# Editing a minibinder against the acetylase RimI

Target, ribosomal protein S18 acetylase RimI from Bacteroidota (possibly one domain of it): MEQLKRTTSTDSNFKSMVTLLDADLAERDGDDNAFYAQFNGIVHLKYCVVYYIDNLPVGCGAFKPFNETTIEVKRMFILPSHRGKSIASKVLNELELWAKELNYYSSVLETGLRQPEAIALYKKNGYTIIPNYPPYEKMENSVCFNKLL

Starting design, a 68-residue minibinder: MPPRRPLTPEQEKLYELLLEIASELAKQGELSNENIQEIWEIVKRRMPDVSFVDFLDVAARVFRVIKQ

Predicted complex (target, then binder):
């Protein structure tokens, strides 16, 4: 049975998913890891989603306010064993729905050029490339996206 | 739902400029999320001191008004 849960960063299942994400990002980011790690913390994230199959957490995502009209999507991760099943899109859609309920009109995010699965996901879900926003302005391996919700 | 902050005078100028640009694109059937980069290039030429972050905030407000 598949379920989406809206929660916060204090949820132990969300924390477990982020631990796995951080390990994957450290491997992919190489020498840049220390820079990205300072902006990828989960302290006080109020808008988190965990995806379950048969009561087992298999994916997550979160957002935080970027400004009064826009959220920033953070911490998107799906267990490798469960990729290719549209789970990431379902998590993203729930975050976007939640943002609309809170009267946000726009969504931004940053991902790495070394993460082609993430790039394909966001393009498929209606995101388009924009100039890198702070703090990523000088990060050549960062790509930033926007979607009007 | 938190209330929206009022726009600064600079942001109000940006709002009016963006409303003009986006309304023209909408009349041509060309307004979409994919135009954000193009609109930003126009804004930079007309208001070179505007930050991209302020542009995104104000553009989101304009786009919602036009699509309603």
């Amino acid at each position: 049975m598949e379920q989406l849960k809206r929660t916060t960063s204090t949820d132990s299942n969300f924390k477990s998913m982020v631990t796995l994400l951080d390990a994957d990002l450290a491997e992919r980011d190489g020498d840049d890891n220390a820079f990205y790690a300072q902006f990828n913390g989960i302290v006080h994230l109020k808008y988190c989603v965990v995806y379950y199959i048969d009561n087992l957490p298999v994916g997550c995502g979160a957002f935080k306010p970027f400004n009064e009209t826009t959220i920033e999507v953070k911490r998107m991760f799906i267990l490798p064993s469960h990729r290719g099943k549209s789970i990431a899109s379902k998590v993203l859609n729930e975050l976007e729905l939640w943002a609309k309920e809170l009267n946000y009109y726009s969504s931004v995010l940053e991902t790495g050029l070394r993460q082609p699965e993430a790039i394909a996901l966001y393009k498929k879900n209606g995101y388009t490339i924009i100039p890198n926003y702070p703090p990523y302005e000088k990060m050549e391996n960062s790509v930033c996206f926007n979607k009007l919700l | 739902m938190p209330p929206r902050r009022p726009l600064t005078p600079e942001q109000e100028k940006l709002y009016e400029l963006l409303l003009e640009i986006a309304s023209e694109l909408a009349k041509q059937g060309e307004l979409s999320n994919e135009n954000i980069q193009e609109i930003w290039e126009i804004v930079k030429r007309r208001m070179p001191d505007v930050s991209f972050v302020d542009f995104l905030d104000v553009a989101a407000r304009v786009f919602r008004v036009i699509k309603q």

The site consists mostly of strands and loops, spanning target F66–T70, L102–S106, G126–P134 and N146–L149. All structures and binding outcomes here are computed, with no affinity measurements behind them.

## 1. P2R and R4P

P2R with R4P is predicted to render the binder stickier toward the target. The starting design has no reliable pose, but now loop residue R2 hydrogen-bonds to target N103 and the E68 backbone and lies against target Y104. Binder P4 rests on target T69 and Y105, perhaps stiffening the loop. Both edits are carried forward, their separate shares unknown.

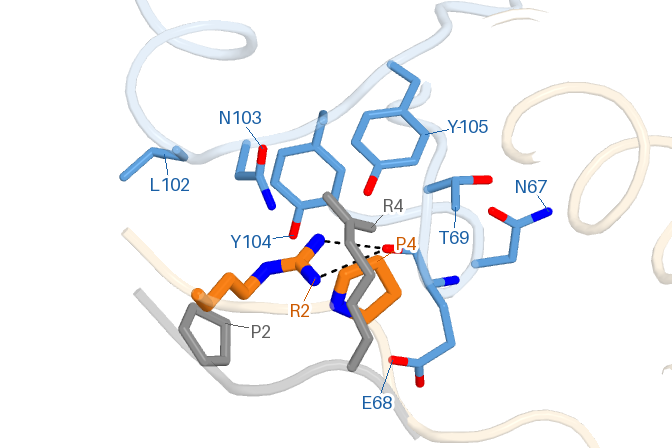
R4P and P2R near target E68, T69 and N103–Y105, with old side chains gray, new ones orange and target residues blue. Here and below, any dashes link polar atoms that lie close in one sampled model; only those that persist from model to model count as bonds in the text.

## 2. F52R, D57I and F63I

In mutant F52R/D57I/F63I, predicted binding is greatly diminished, and no dependable pose remains. In helix 3, the edits replace the ring covering target I130, P131 and Y133, the aspartate bonding to target T69, and the ring against target L148. Any of these losses could be responsible, and all three edits are dropped.

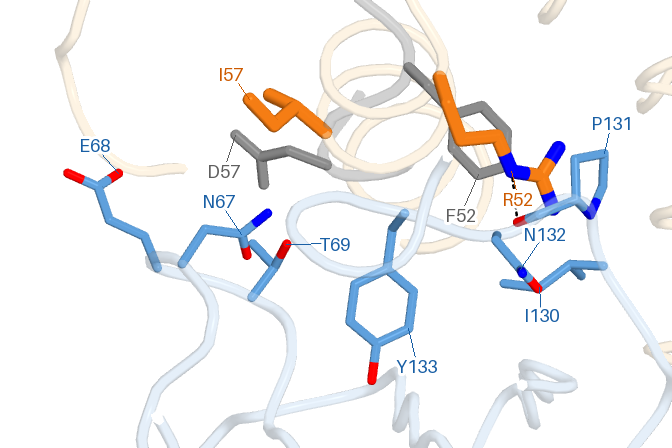
F52R and D57I with target N67–T69 and I130–Y133.

## 3. D57H

By the model's reckoning, the D57H variant is a far weaker binder than the best design so far. Binder D57 touches target N67 and hydrogen-bonds to target T69, whereas the mutant cannot be placed reliably. The bulkier histidine probably cannot reproduce the carboxylate's bonding geometry, so D57 stays.

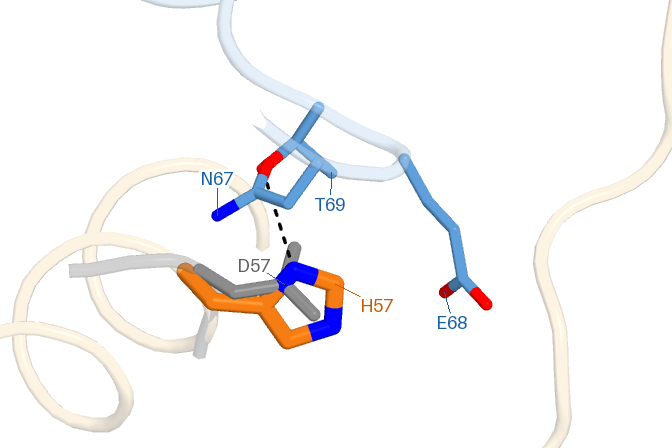
D57H beside target N67, E68 and T69.

## 4. R5K

R5K makes the binder stickier in the prediction. Both residues touch target E68 and hydrogen-bond to it through their backbone, but lysine gives up arginine's salt bridge. Binder P4 now reaches target E68 and binder N33 bonds to the target G126 backbone, while binder D57 loses its bond to the target T69 backbone. A small repositioning may outweigh the lost charge pair. R5K is kept.

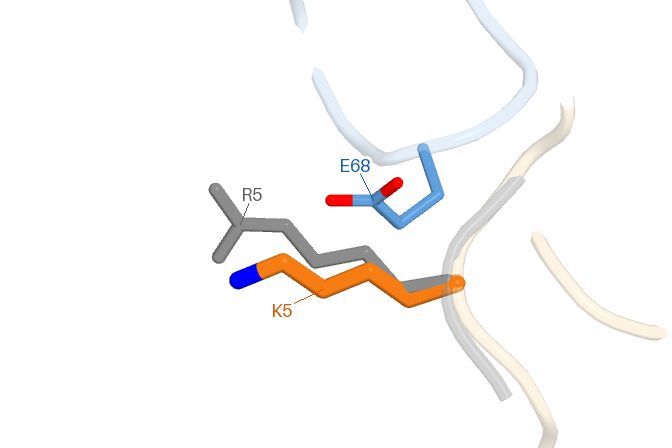
R5K next to target E68.

## 5. V53F

With V53F, modelled binding falls sharply. The valine, in helix 3, fits against target F66 and P134 while its backbone bonds to target N67. Phenylalanine leaves no credible pose, suggesting that its ring is too large for this spot. V53 stays.

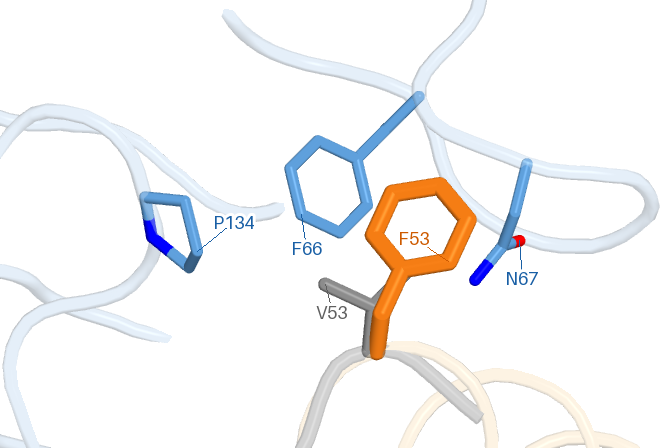
V53F among target F66, N67 and P134.

## 6. R2K, N33F and A60I

The R2K/N33F/A60I variant is expected to bind far more weakly than the best design so far, and its pose is uncertain. Phenylalanine cannot make N33's side-chain bond to the target G126 backbone. Lysine may not match R2's bonds to target E68 and Y104, and isoleucine may crowd target Y105 where A60 fits. The causes cannot be separated, and none of the edits is kept.

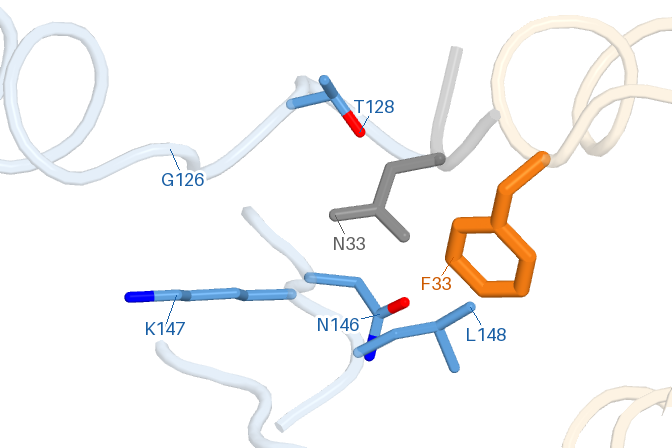
N33F near target G126, T128 and N146–L148.

## 7. N33S, R64E and K67M

Together, N33S, R64E and K67M leave the modelled binder much less sticky, without a settled pose. Serine may be too short to reach target G126, and glutamate puts a negative charge where R64 leans on target Y105. Binder K67 only grazes target L148, making it a less obvious suspect. The set is discarded.

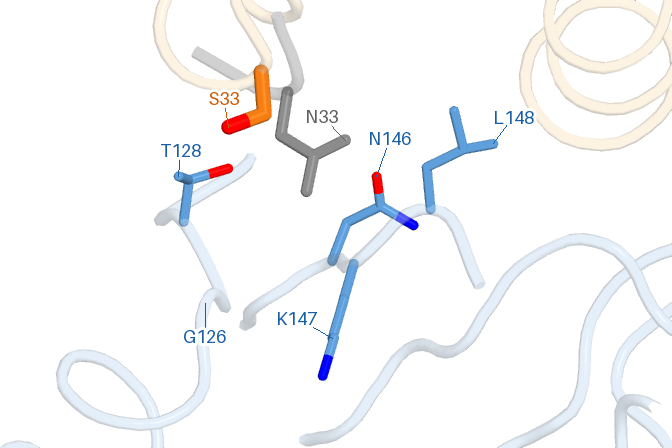
N33S, overlaid on the earlier design's pose, with target G126, T128 and N146–L148.

## 8. Q37P

In mutant Q37P, predicted binding is enhanced. Glutamine and proline both meet target P131 from helix 2, but proline's compact nonpolar ring may suit that ring better. Binder L56 also gains contact with target F66, and binder D57 recovers its bond to the target T69 backbone. Q37P is carried forward.

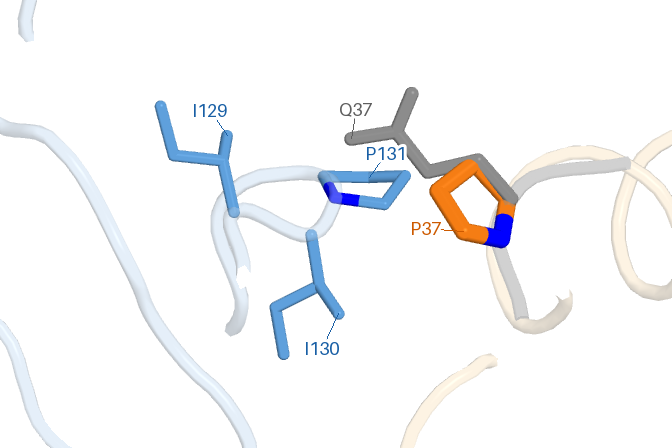
Q37P beside target I129, I130 and P131.

## 9. A59I

By the model's reckoning, A59I binds about as well as the best design so far. Neither side chain at this helix 3 position steadily touches the target, and a new contact between binder L56 and target I130 brings no evident benefit. A59 stays.

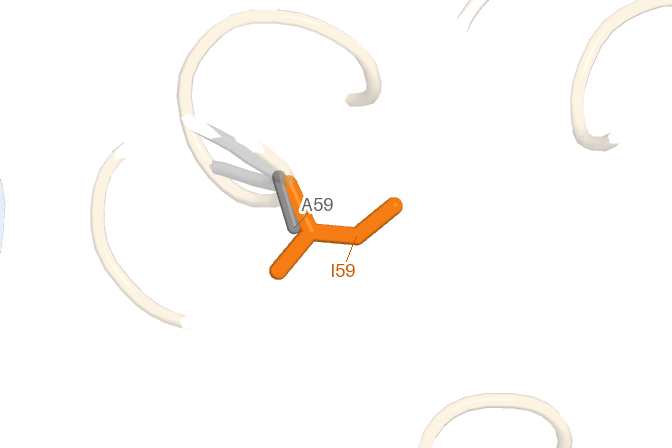
A59I, with no target residue close enough to draw.

## 10. I36L and V53A

I36L with V53A is predicted to make the binder far less sticky. Binder residue 36 shifts from target I130 to N146. Alanine loses valine's packing against target F66 and its backbone bond to target N67. Taken with V53F, this suggests a need for a medium-sized side chain, although I36L may share the blame. Both edits are dropped.

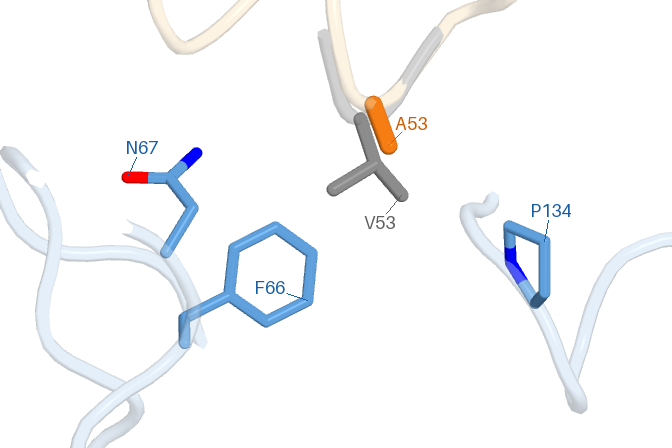
V53A with target F66, N67 and P134.

## 11. E34Q, F63I and K67R

In mutant E34Q/F63I/K67R, computed binding is greatly reduced. Each position keeps its partner: target T128 for residue 34, and target L148 for 63 and, faintly, 67. Elsewhere, binder P4 leaves target T69, binder R61 leaves target Y105, and binder I36 gains target N146. These shifts do not clearly explain so large a drop. The edits are rejected.

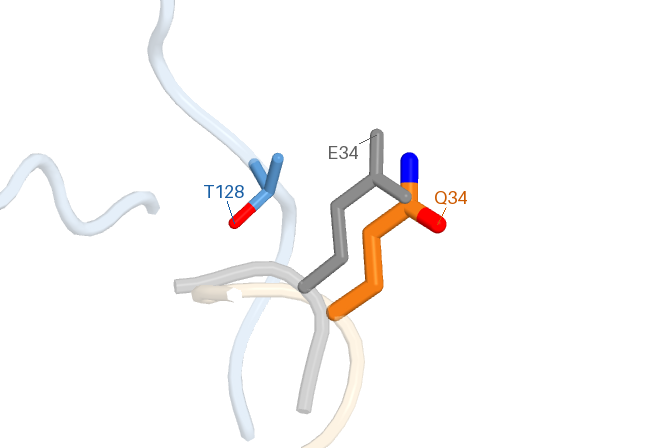
E34Q next to target T128.

## 12. T8N, N33Q and A59V

The model rates T8N/N33Q/A59V a stronger binder than the best design so far. At this stage binder N33 bonds to target T128 and the N146 backbone; the longer glutamine also bonds to the backbones of target G126 and L148. Binder positions 8 and 59 make no lasting target contact, so glutamine's reach is a plausible cause, though it is not tested alone. Binder L56 also replaces I36 against target I130. All three edits are kept.

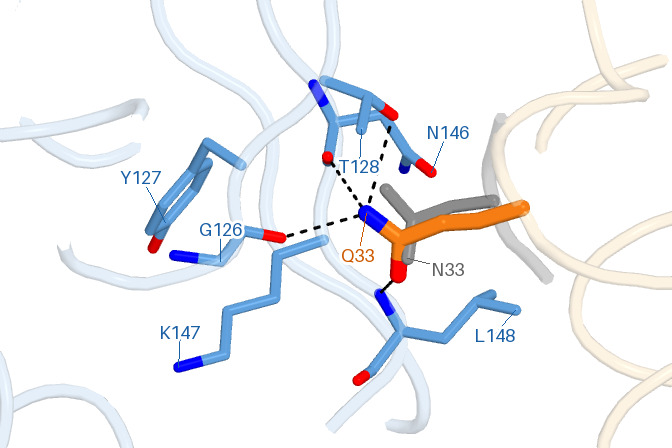
N33Q with target G126–T128 and N146–L148.

## 13. P4A, L56V and R64K

P4A, L56V and R64K render the binder much less sticky in the model. Alanine only skims target E68, T69 and Y105, where proline sits closely. Valine keeps target F66 but trades I130 for T70, while lysine still meets target Y105. Binder V53 also loses target P134. Thinner nonpolar packing may explain the drop, and none of the edits is retained.

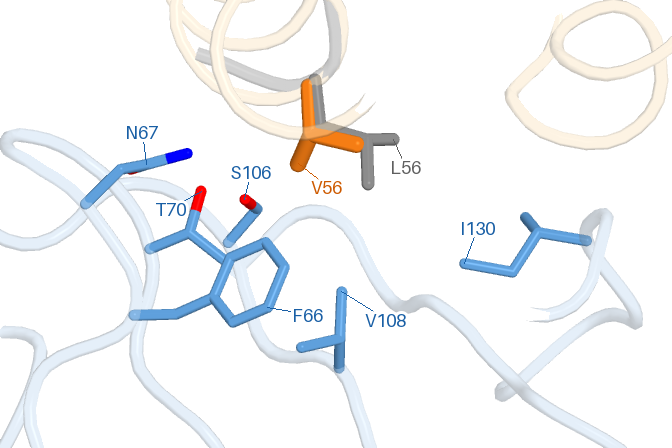
L56V near target F66, T70 and I130.

## 14. K44Q and R64H

In mutant K44Q/R64H, predicted binding is roughly preserved. Binder position 44 has no steady partner, and histidine takes arginine's place against target Y105, although binder A60 loses touch with that ring. Arginine therefore seems dispensable at 64, but neither edit is adopted.

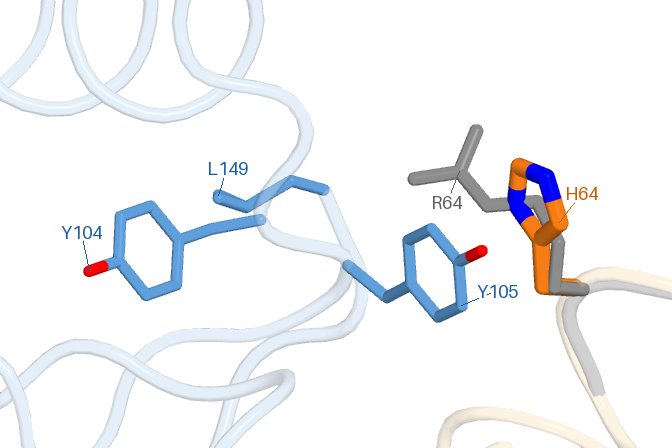
R64H beside target Y104, Y105 and L149.

## 15. E34K

The E34K variant is computed to bind about as well as the best design so far. Both side chains rest on target T128, which is uncharged, so this contact appears indifferent to charge reversal. E34 stays.

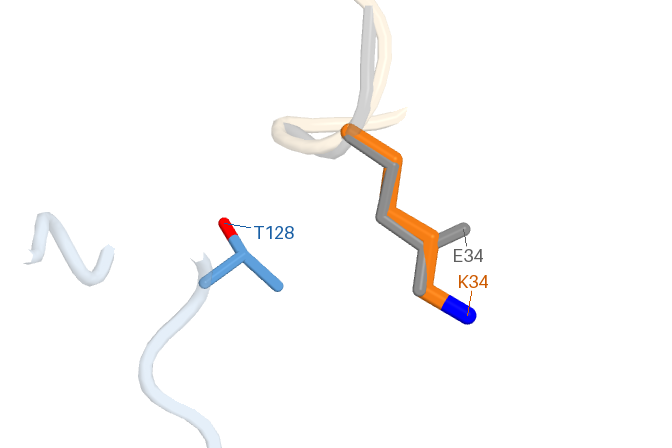
E34K next to target T128.

## 16. M1T

M1T leaves the binder's predicted stickiness about the same. Methionine lies against target N103, while threonine merely brushes target E101 and N103, suggesting that this terminal contact contributes little. M1 stays.

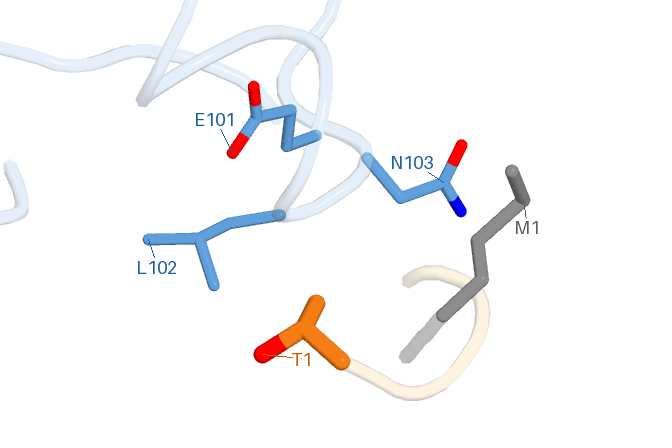
M1T near target E101, L102 and N103.

## 17. Y15R

With Y15R, modelled binding is essentially unchanged. Neither tyrosine nor arginine consistently reaches the target from helix 1, which probably explains the tolerance. The edit is not taken up.

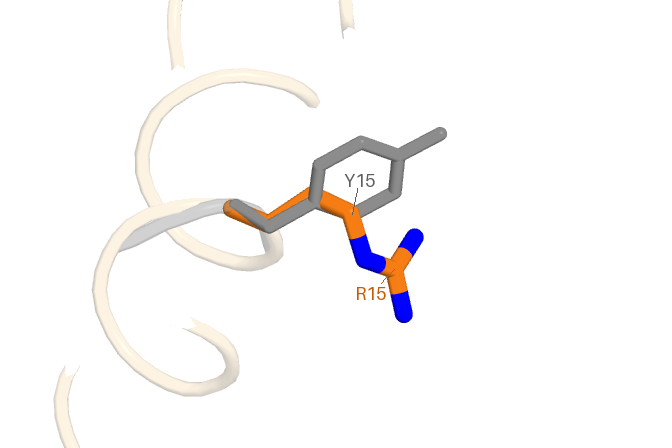
Y15R, with no target residue near enough to show.

## 18. P3K, L17F and F52L

By the model's reckoning, P3K/L17F/F52L is a stronger binder than the best design so far. Binder L52 keeps target P131 and Y133 but gives up I130 and N132. Binder K3 lightly touches target E68 and N103, and position 17 remains without a steady partner. Binder R2 gains packing against target L102, perhaps because removing the adjacent proline lets the loop adjust. The contacts do not settle which edit helps, and all three are kept.

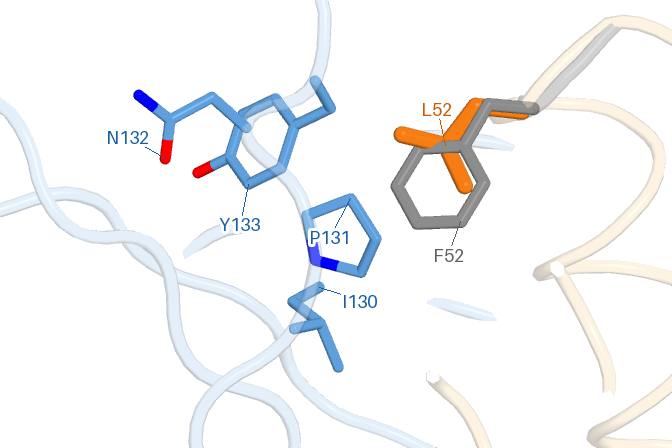
F52L beside target I130–Y133.

## The final design

Mutant 18 is the best overall: MRKPKPLNPEQEKLYEFLLEIASELAKQGELSQENIPEIWEIVKRRMPDVSLVDFLDVVARVFRVIKQ

It carries P2R, P3K, R4P, R5K, T8N, L17F, N33Q, Q37P, F52L and A59V. Its interface is modelled with confidence, and it is predicted to bind far better than the start.

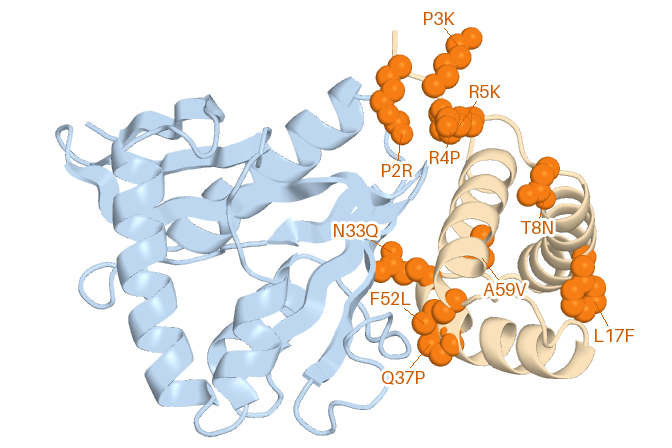
The final complex, with the target pale blue, the binder pale orange and side chains that differ from the start as orange spheres.

## What this target wants

The predictions favor hydrogen bonds to the target's backbone alongside compact nonpolar packing. In the binder's opening loop, that means arginine at 2 bonding to target E68, L102 and N103, proline at 4 against target T69 and Y105, and lysine at 5 beside target E68. In helix 2, they favor glutamine at 33, spanning target G126, T128, N146 and L148, and proline at 37, which joins binder W40 on target P131.

In helix 3, the favored design places aspartate at 57 against target T69. Its hydrophobic L52, V53 and L56 cover target F66, I130, P131, Y133 and P134. Binder A60, R61 and R64 meet target Y105, and binder F63 covers target L148.

The clearest things to avoid are phenylalanine at binder position 53 and histidine at 57, each of which sharply lowers predicted binding alone. Smaller residues at 4, 53 or 56, arginine at 52, phenylalanine or serine at 33, and isoleucine at 57 or 63 are suspect, but appear only alongside other edits. The single edits tried at 1, 15, 34 and 59 make little predicted difference.